The target was ribose-5-phosphate isomerase A from Rhodopseudomonas palustris.

Target sequence: MNKEDLKRQAAARALDEVRDGMKIGLGTGSTAKHFVELLGEKVRAGLDVIGVPTSEVTRADAERCGIRLTTLDEIDRLDLTVDGADEIDPRLELIKGGGGALLREKIVAAASDRMIVIADETKWVDCLGHFPLPVEVIPFGLAATRRAIEQACAEVGASGRLQLREGKDGHAFVTDGGHWIIDAHLGRIPDAPRLAQLLSAIPGVVEHGLFIGIASTVVLAGTDGIRTVERA

Starting nanobody, numbered sequentially along the chain: EVQLVESGGGLVQPGGSLTLSCAASGFTIKDYDMAWYRQAPGKKRELVAGVMRPGTKVYMDSVKGRFTISRDNAKNSVYLQMNSLRAEDTAVYYCAASLRFRLTGNWDYWGQGTLVTVSS

The predicted pose of the binder on its target:
Amino acid sequence: MNKEDLKRQAAARALDEVRDGMKIGLGTGSTAKHFVELLGEKVRAGLDVIGVPTSEVTRADAERCGIRLTTLDEIDRLDLTVDGADEIDPRLELIKGGGGALLREKIVAAASDRMIVIADETKWVDCLGHFPLPVEVIPFGLAATRRAIEQACAEVGASGRLQLREGKDGHAFVTDGGHWIIDAHLGRIPDAPRLAQLLSAIPGVVEHGLFIGIASTVVLAGTDGIRTVERA
Amino acid sequence: EVQLVESGGGLVQPGGSLTLSCAASGFTIKDYDMAWYRQAPGKKRELVAGVMRPGTKVYMDSVKGRFTISRDNAKNSVYLQMNSLRAEDTAVYYCAASLRFRLTGNWDYWGQGTLVTVSS
Repeated sequence: MNKEDLKRQAAARALDEVRDGMKIGLGTGSTAKHFVELLGEKVRAGLDVIGVPTSEVTRADAERCGIRLTTLDEIDRLDLTVDGADEIDPRLELIKGGGGALLREKIVAAASDRMIVIADETKWVDCLGHFPLPVEVIPFGLAATRRAIEQACAEVGASGRLQLREGKDGHAFVTDGGHWIIDAHLGRIPDAPRLAQLLSAIPGVVEHGLFIGIASTVVLAGTDGIRTVERA
Repeated sequence: EVQLVESGGGLVQPGGSLTLSCAASGFTIKDYDMAWYRQAPGKKRELVAGVMRPGTKVYMDSVKGRFTISRDNAKNSVYLQMNSLRAEDTAVYYCAASLRFRLTGNWDYWGQGTLVTVSS
């Protein structure tokens, strides 16, 4: 069984939580794309839902699948957000942002009553940080912001290479919000909640990939089947 | 000298309830992730439910909503409340402990098991 099959299974399981009349946040990334496609099949068969996309890529995909869309300017709360993650720990803390959509993903998830995270089992880790932590930053003052990020990491006992993410053309990757991303290669994040607070205090940081206290449920697909993890 | 001793298994009718207990000795469960596994005749051992040190709980999909795992650190014990039992829940149930939660069956310590039979 390959990783794509597992991602699809997790997405299918999360679809069981969707009901007529729901307002749903639509995540970004390869696992979330399976959910959008499967949801689209249900919508074309008569399911009545409205979505809020987490990225321009997801918006386009959802429109192609026939899903009616709205914005968080037109509604202020969602019943459910379904999204993936790059890492998930035992406290249901996440690293997200490998695809560069973390800002809108966090805004949409925070506006939701529930966030269901869908993932294959390889995303479950004992401690966050093997996956590089994305930090979304304003281009202005990059050198000062990089130094402040480095200091924040050191305060929690973490260190590593801080790399400006490049796009396909060799220039800086630009998010949907017009920002840059610094990827922090920390290896291990001993105190993720503390680091999240420190990063949020940096003037040049827009947002970061640590999702603390946001995820409600994790659906993990593995070779031994589906497991559902609920936050305590 | 570590031991995990399960109890509370038995014969029960469909729709009935049982509470399984696992008493630990030789270590303090508060520092461990705890789980219940089960093995039905002819099947591989599978994770039924787990409770991690932060309090996070995991359930196999087929038992979610029917089974509840809990831990009592003062009694050094873990419990599995099983409600709305079905014939397919028939299995030997094993208590397991590890310093880290694992989705596979490679836990550090295992009990001897207690048999649960769901039959008319």

Every structure and binding effect described here was computed, not measured.

The first variant, R100K+L103V, ranked about level with the starting design, which remained the template. In the binder's CDR3, Arg100 had only grazed target Asp126, whereas Lys100 packed against it and formed a salt bridge. Leu103 had rested on target Glu121, Trp124 and Leu220, but the shorter valine reached only Glu121. A gain in charge pairing may have offset the loss of hydrophobic contact.

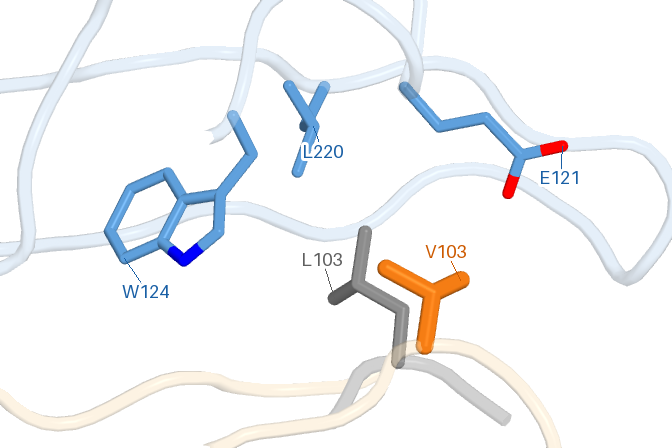
L103V beside target Glu121, Trp124 and Leu220, with the old side chain in gray, the new one in orange and target residues in blue. Throughout, dashed lines are the polar contacts of just the one model drawn; the text goes by what most predictions agree on, which may be fewer bonds.

M52F+P54Q+R100H+L103N was a far poorer predicted binder and was dropped. In the template, CDR2 residue Met52 lay against target Pro90 and Trp124, and Pro54 against target Arg91. The variant could not be placed reliably, so its contacts were unknown. Crowding by Phe52 or a polar asparagine at the largely hydrophobic site of Leu103 could have contributed, but no swap could be blamed individually.

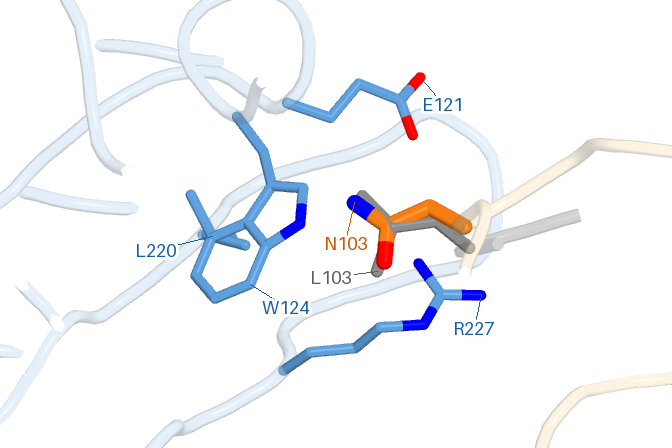
L103N with target Glu121, Trp124, Leu220 and Arg227.

With L103F alone, predicted affinity rose sharply. The phenylalanine kept the leucine's contacts with target Trp124 and Leu220, left Glu121, and reached Arg227 and Val229 on a target strand, with a backbone hydrogen bond to Arg227. Binder Thr56 also came to rest on target Leu92. The broad aromatic ring probably filled this patch better than leucine had, and the variant became the template.

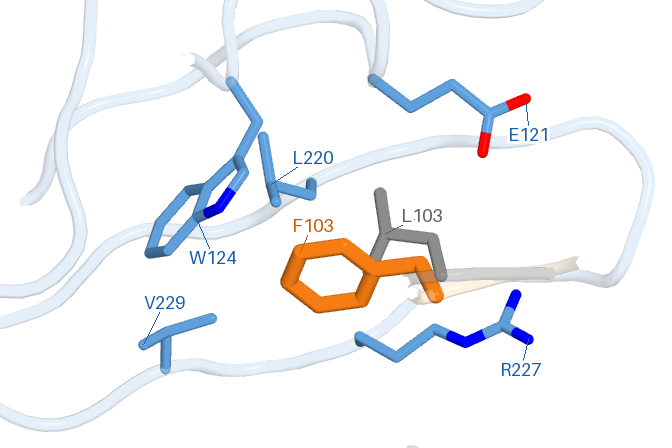
L103F among target Glu121, Trp124, Leu220, Arg227 and Val229.

The CDR2 pair M52L+T56S left predicted affinity essentially unchanged and was not adopted. Leu52 covered target Pro90 and Trp124 as methionine had. Ser56 kept the hydrogen bond to the backbone of target Pro90 but, lacking threonine's methyl group, no longer touched target Leu92. In CDR3, Arg100 lost the salt bridge to target Asp126 that it made in this template, and Phe103 slipped off target Val229, at no evident net cost.

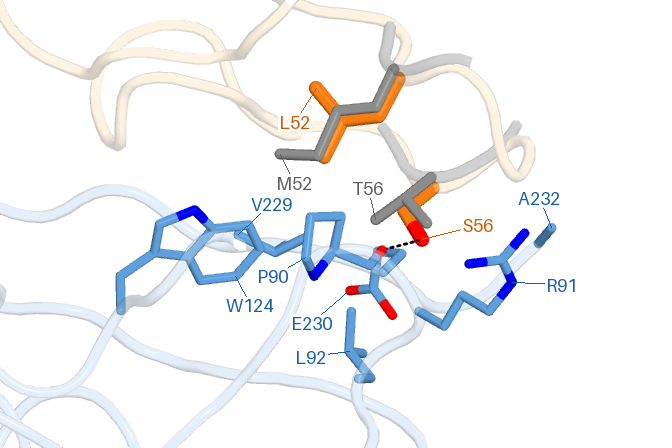
M52L+T56S with target Pro90, Arg91, Leu92, Trp124 and Val229.

On its own, T56S was inferior by the score, so the template stood. The hydrogen bond to target Pro90 again survived, while position 56 lost target Leu92 and Phe103 lost target Val229. The reduced packing seemed to outweigh a new salt bridge between binder Arg102 and target Asp126. Comparison with the previous variant suggested that Leu52 had made the serine easier to tolerate.

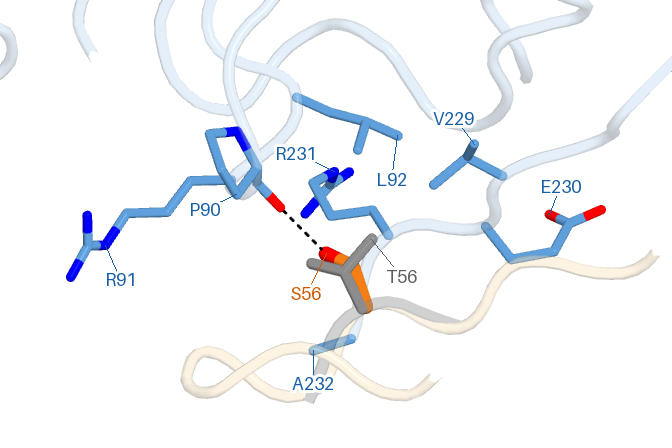
T56S near target Pro90, Arg91, Leu92 and Val229 through Ala232.

N106E made no appreciable difference to the ranking and was not kept. Neither asparagine nor glutamate at this CDR3 position engaged the target steadily, which probably explained why the added charge mattered so little. Binder Thr56 lost its contact with target Leu92, a hint that this contact alone was not decisive.

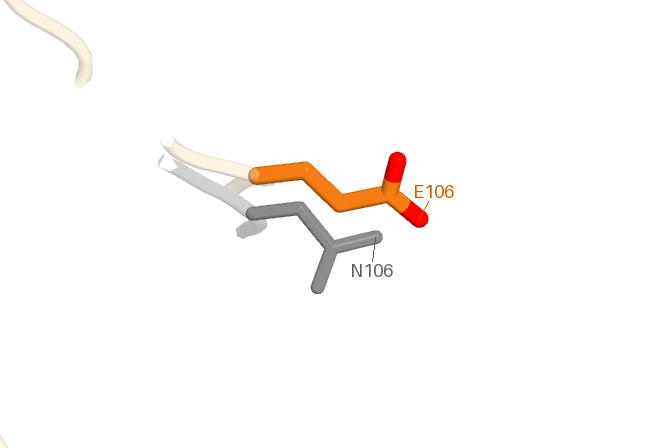
N106E, with no target residue near enough to be drawn.

T56K+K57H was predicted to destabilize the complex severely and was discarded. In the template's CDR2, Thr56 had hydrogen-bonded to target Pro90 and packed on target Leu92, while Lys57 had paired backbone to backbone with target Glu230. No trustworthy binding mode emerged for the variant. A long, charged lysine may not have fitted where a small hydroxyl side chain met the target backbone, although the histidine's effect could not be separated.

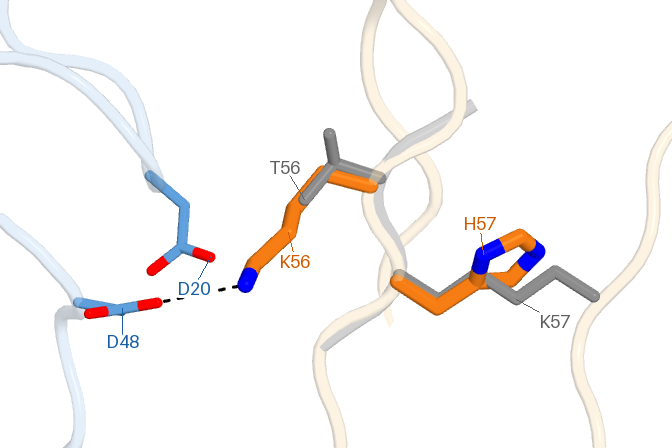
T56K+K57H with target Asp20 and Asp48, the old binder superposed on the new pose.

I29V+M52L+T56S+R100K was a better predicted binder and became the template. Position 29 in CDR1 had no lasting target contact before or after. Leu52 still covered target Pro90 and Trp124, Ser56 kept its bond to target Pro90 while losing Leu92, and Lys100 reproduced arginine's packing and salt bridge at target Asp126. Binder Phe103 lost target Val229. These contacts did not explain the gain. Since M52L+T56S had been neutral, I29V, R100K or both presumably made the difference in this background.

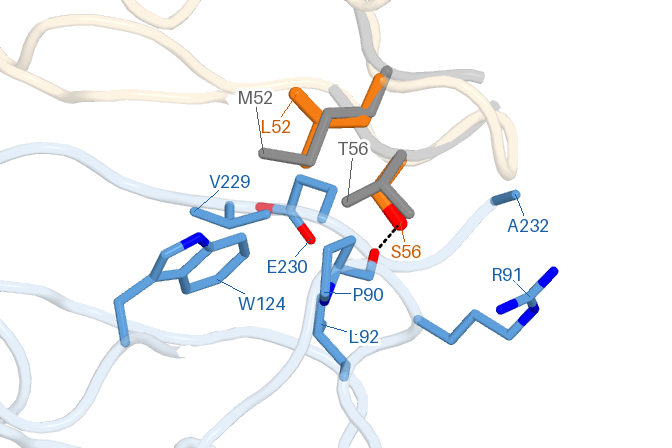
The M52L and T56S swaps near target Pro90, Leu92, Trp124 and Val229.

Predicted affinity fell steeply with P54I+F103V, and the template was retained. Ile54 in CDR2 touched target Pro90 and Arg91 just as proline had. Val103, however, lay on target Glu121 and Trp124 and no longer reached Leu220 or Arg227. Binder Phe101 moved onto target Trp124, and Lys100 lost its salt bridge to target Asp126. Removing the ring at 103 was the likelier cause, but losing proline's rigidity may also have mattered.

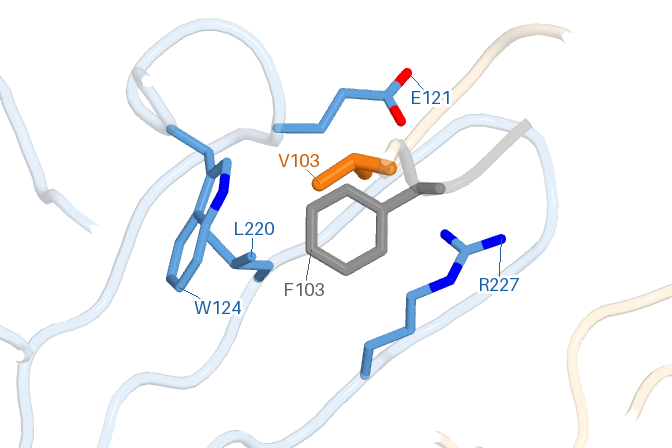
F103V against target Glu121, Trp124, Leu220 and Arg227.

K30R+R53K ranked slightly better, and both swaps were carried into the template. Each exchanged one positive side chain for another, at position 30 in CDR1 and position 53 in CDR2. Neither position held a steady contact with the target in either form, so the interface offered no explanation for the small gain.

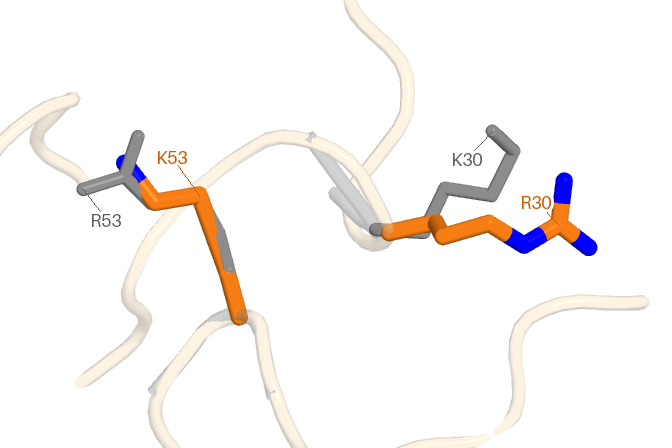
K30R+R53K, with no target residue close enough to appear.

The single swap S56N was predicted to destabilize the complex and was rejected. Asparagine kept serine's hydrogen bond to the backbone of target Pro90, added one to the backbone of target Ala232, and packed on target Leu92 and Arg231. Elsewhere, binder Leu47 gained a backbone hydrogen bond to target Arg227 and Phe101 met target Trp124, while Pro54 came away from target Pro90. The richer contacts did not account for the result, though the larger side chain may have disturbed the seating of CDR2.

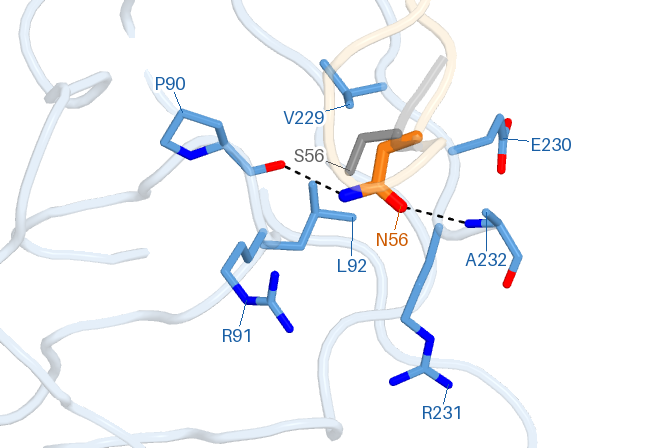
S56N with target Pro90, Leu92, Arg231 and Ala232.

K57T+K100E ranked worse than the template and was set aside. Thr57 preserved the main-chain hydrogen bond to target Glu230, an interaction that needed no particular side chain. Glu100 still packed on target Asp126, as lysine had, but now brought two negative charges together. Repulsion was the most plausible reason for the decline, although neither swap was tested alone.

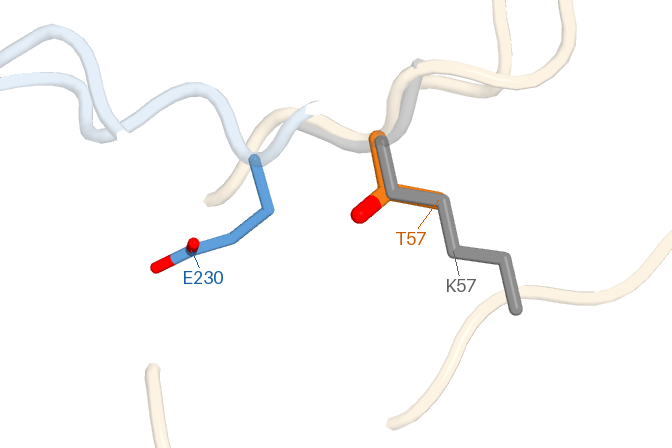
K57T beside target Glu230.

L52M+S56N+K100R+G105D proved inferior by the score, leaving the template unchanged. Met52 reached target Val229 as well as Pro90 and Trp124, and Asn56 again added a bond to target Ala232. Binder Arg100 and Arg102 both formed salt bridges with target Asp126, while Asp105, like the glycine before it, found no steady partner. As with S56N alone, Leu47 gained its bond to target Arg227 and Pro54 lost target Pro90. The asparagine was therefore a reasonable suspect.

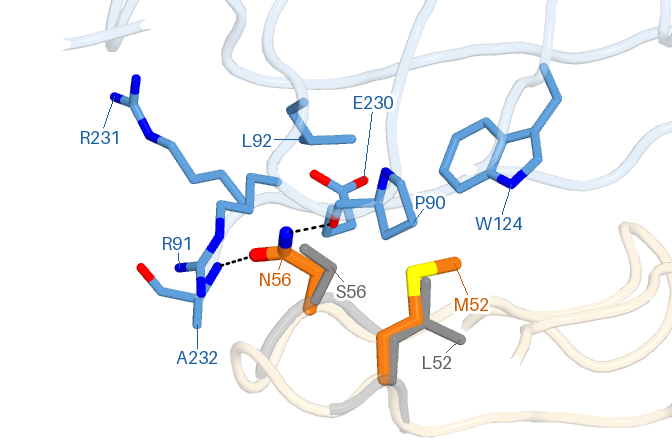
The L52M and S56N swaps with target Pro90, Leu92, Trp124, Arg231 and Ala232.

L52M+S56T+K100R+F103L, which restored the starting residues at those positions, ranked far worse and was not kept. Met52 made the same contacts as leucine, Thr56 regained target Leu92, and Arg100 only brushed target Asp126. Leu103 held target Trp124 and Leu220 and made a backbone hydrogen bond to target Arg227, but no longer packed against it. Given the large effect of L103F alone, loss of the ring probably accounted for much of the drop.

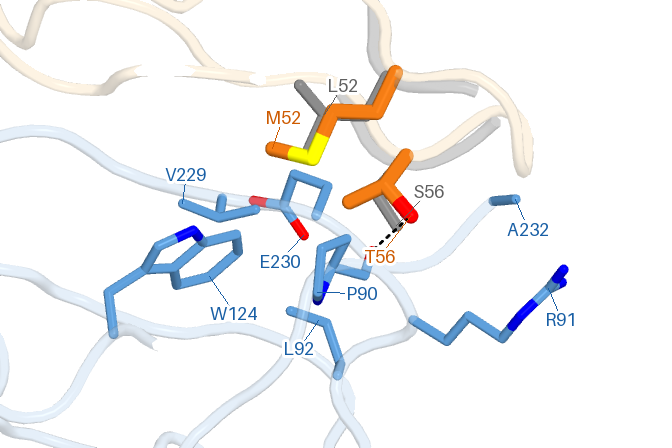
The L52M and S56T swaps with target Pro90, Arg91, Leu92, Trp124 and Val229.

S56N+K100R was a much poorer predicted binder, and the template stayed. Asn56 bonded to the backbone of target Pro90 and Ala232 and touched Leu92, and Arg100 added a salt bridge to its packing on target Asp126. In the binder's framework, however, Asp61 lost its main-chain hydrogen bond with target Ile226, perhaps reflecting a shift along the target strand. The decline exceeded that of S56N alone, suggesting that lysine suited position 100 better than arginine in this background.

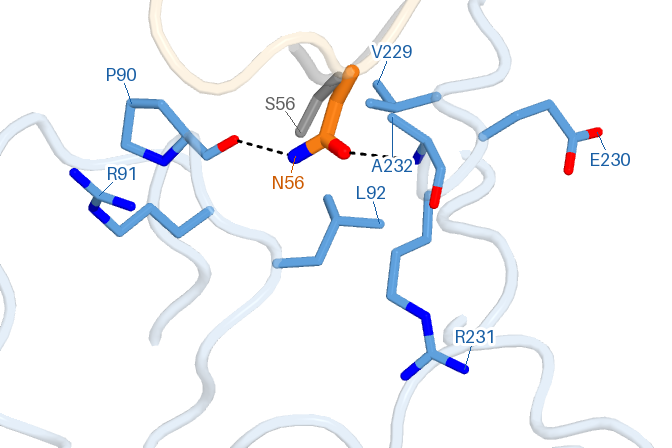
S56N amid target Pro90, Arg91, Leu92 and Val229 through Ala232.

The best design overall was thus I29V+K30R+M52L+R53K+T56S+R100K+L103F. It ranked far better than the start, and its interface was modelled with confidence.

Final sequence: EVQLVESGGGLVQPGGSLTLSCAASGFTVRDYDMAWYRQAPGKKRELVAGVLKPGSKVYMDSVKGRFTISRDNAKNSVYLQMNSLRAEDTAVYYCAASLKFRFTGNWDYWGQGTLVTVSS

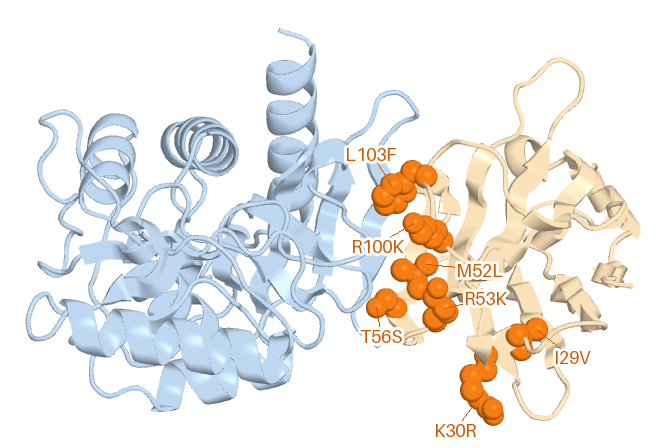
The whole final complex, with the target in pale blue, the binder in pale orange and side chains that differ from the start as orange spheres.

Above all, the predictions favored phenylalanine at binder position 103, lying across target Trp124, Leu220 and Arg227. Both variants that exchanged it for a smaller aliphatic residue ranked far worse. In CDR2 they favored leucine or methionine at 52 against target Pro90 and Trp124, with Pro54 retained against target Pro90 and Arg91. Position 56 was best served by a small hydroxyl side chain bonded to the backbone of target Pro90: threonine, or serine when accompanied by Leu52. At 100 they favored a positive residue, probably lysine, beside target Asp126.

The rest of the final interface lay mainly along the target strand from Ile226 to Glu230. Binder Lys57, Tyr59 and Asp61 made backbone hydrogen bonds with target Glu230, Thr228 and Ile226, respectively, while binder Leu47 and Val58 packed on target Arg227. Framework residues Lys44, Asp61 and Lys64 formed salt bridges with target Asp224, Arg13 and Glu230, in that order. Of these binder positions only 57 was varied, so the side-chain preferences of the others remained untested.

The predictions argued against asparagine at binder position 56 and, on the evidence of combined swaps, against lysine there, a negative charge at 100, and a small or polar residue at 103. Extra hydrogen bonds and salt bridges did not reliably raise predicted affinity, and the clearest gain came from aromatic packing on the patch around target Trp124 and Leu220.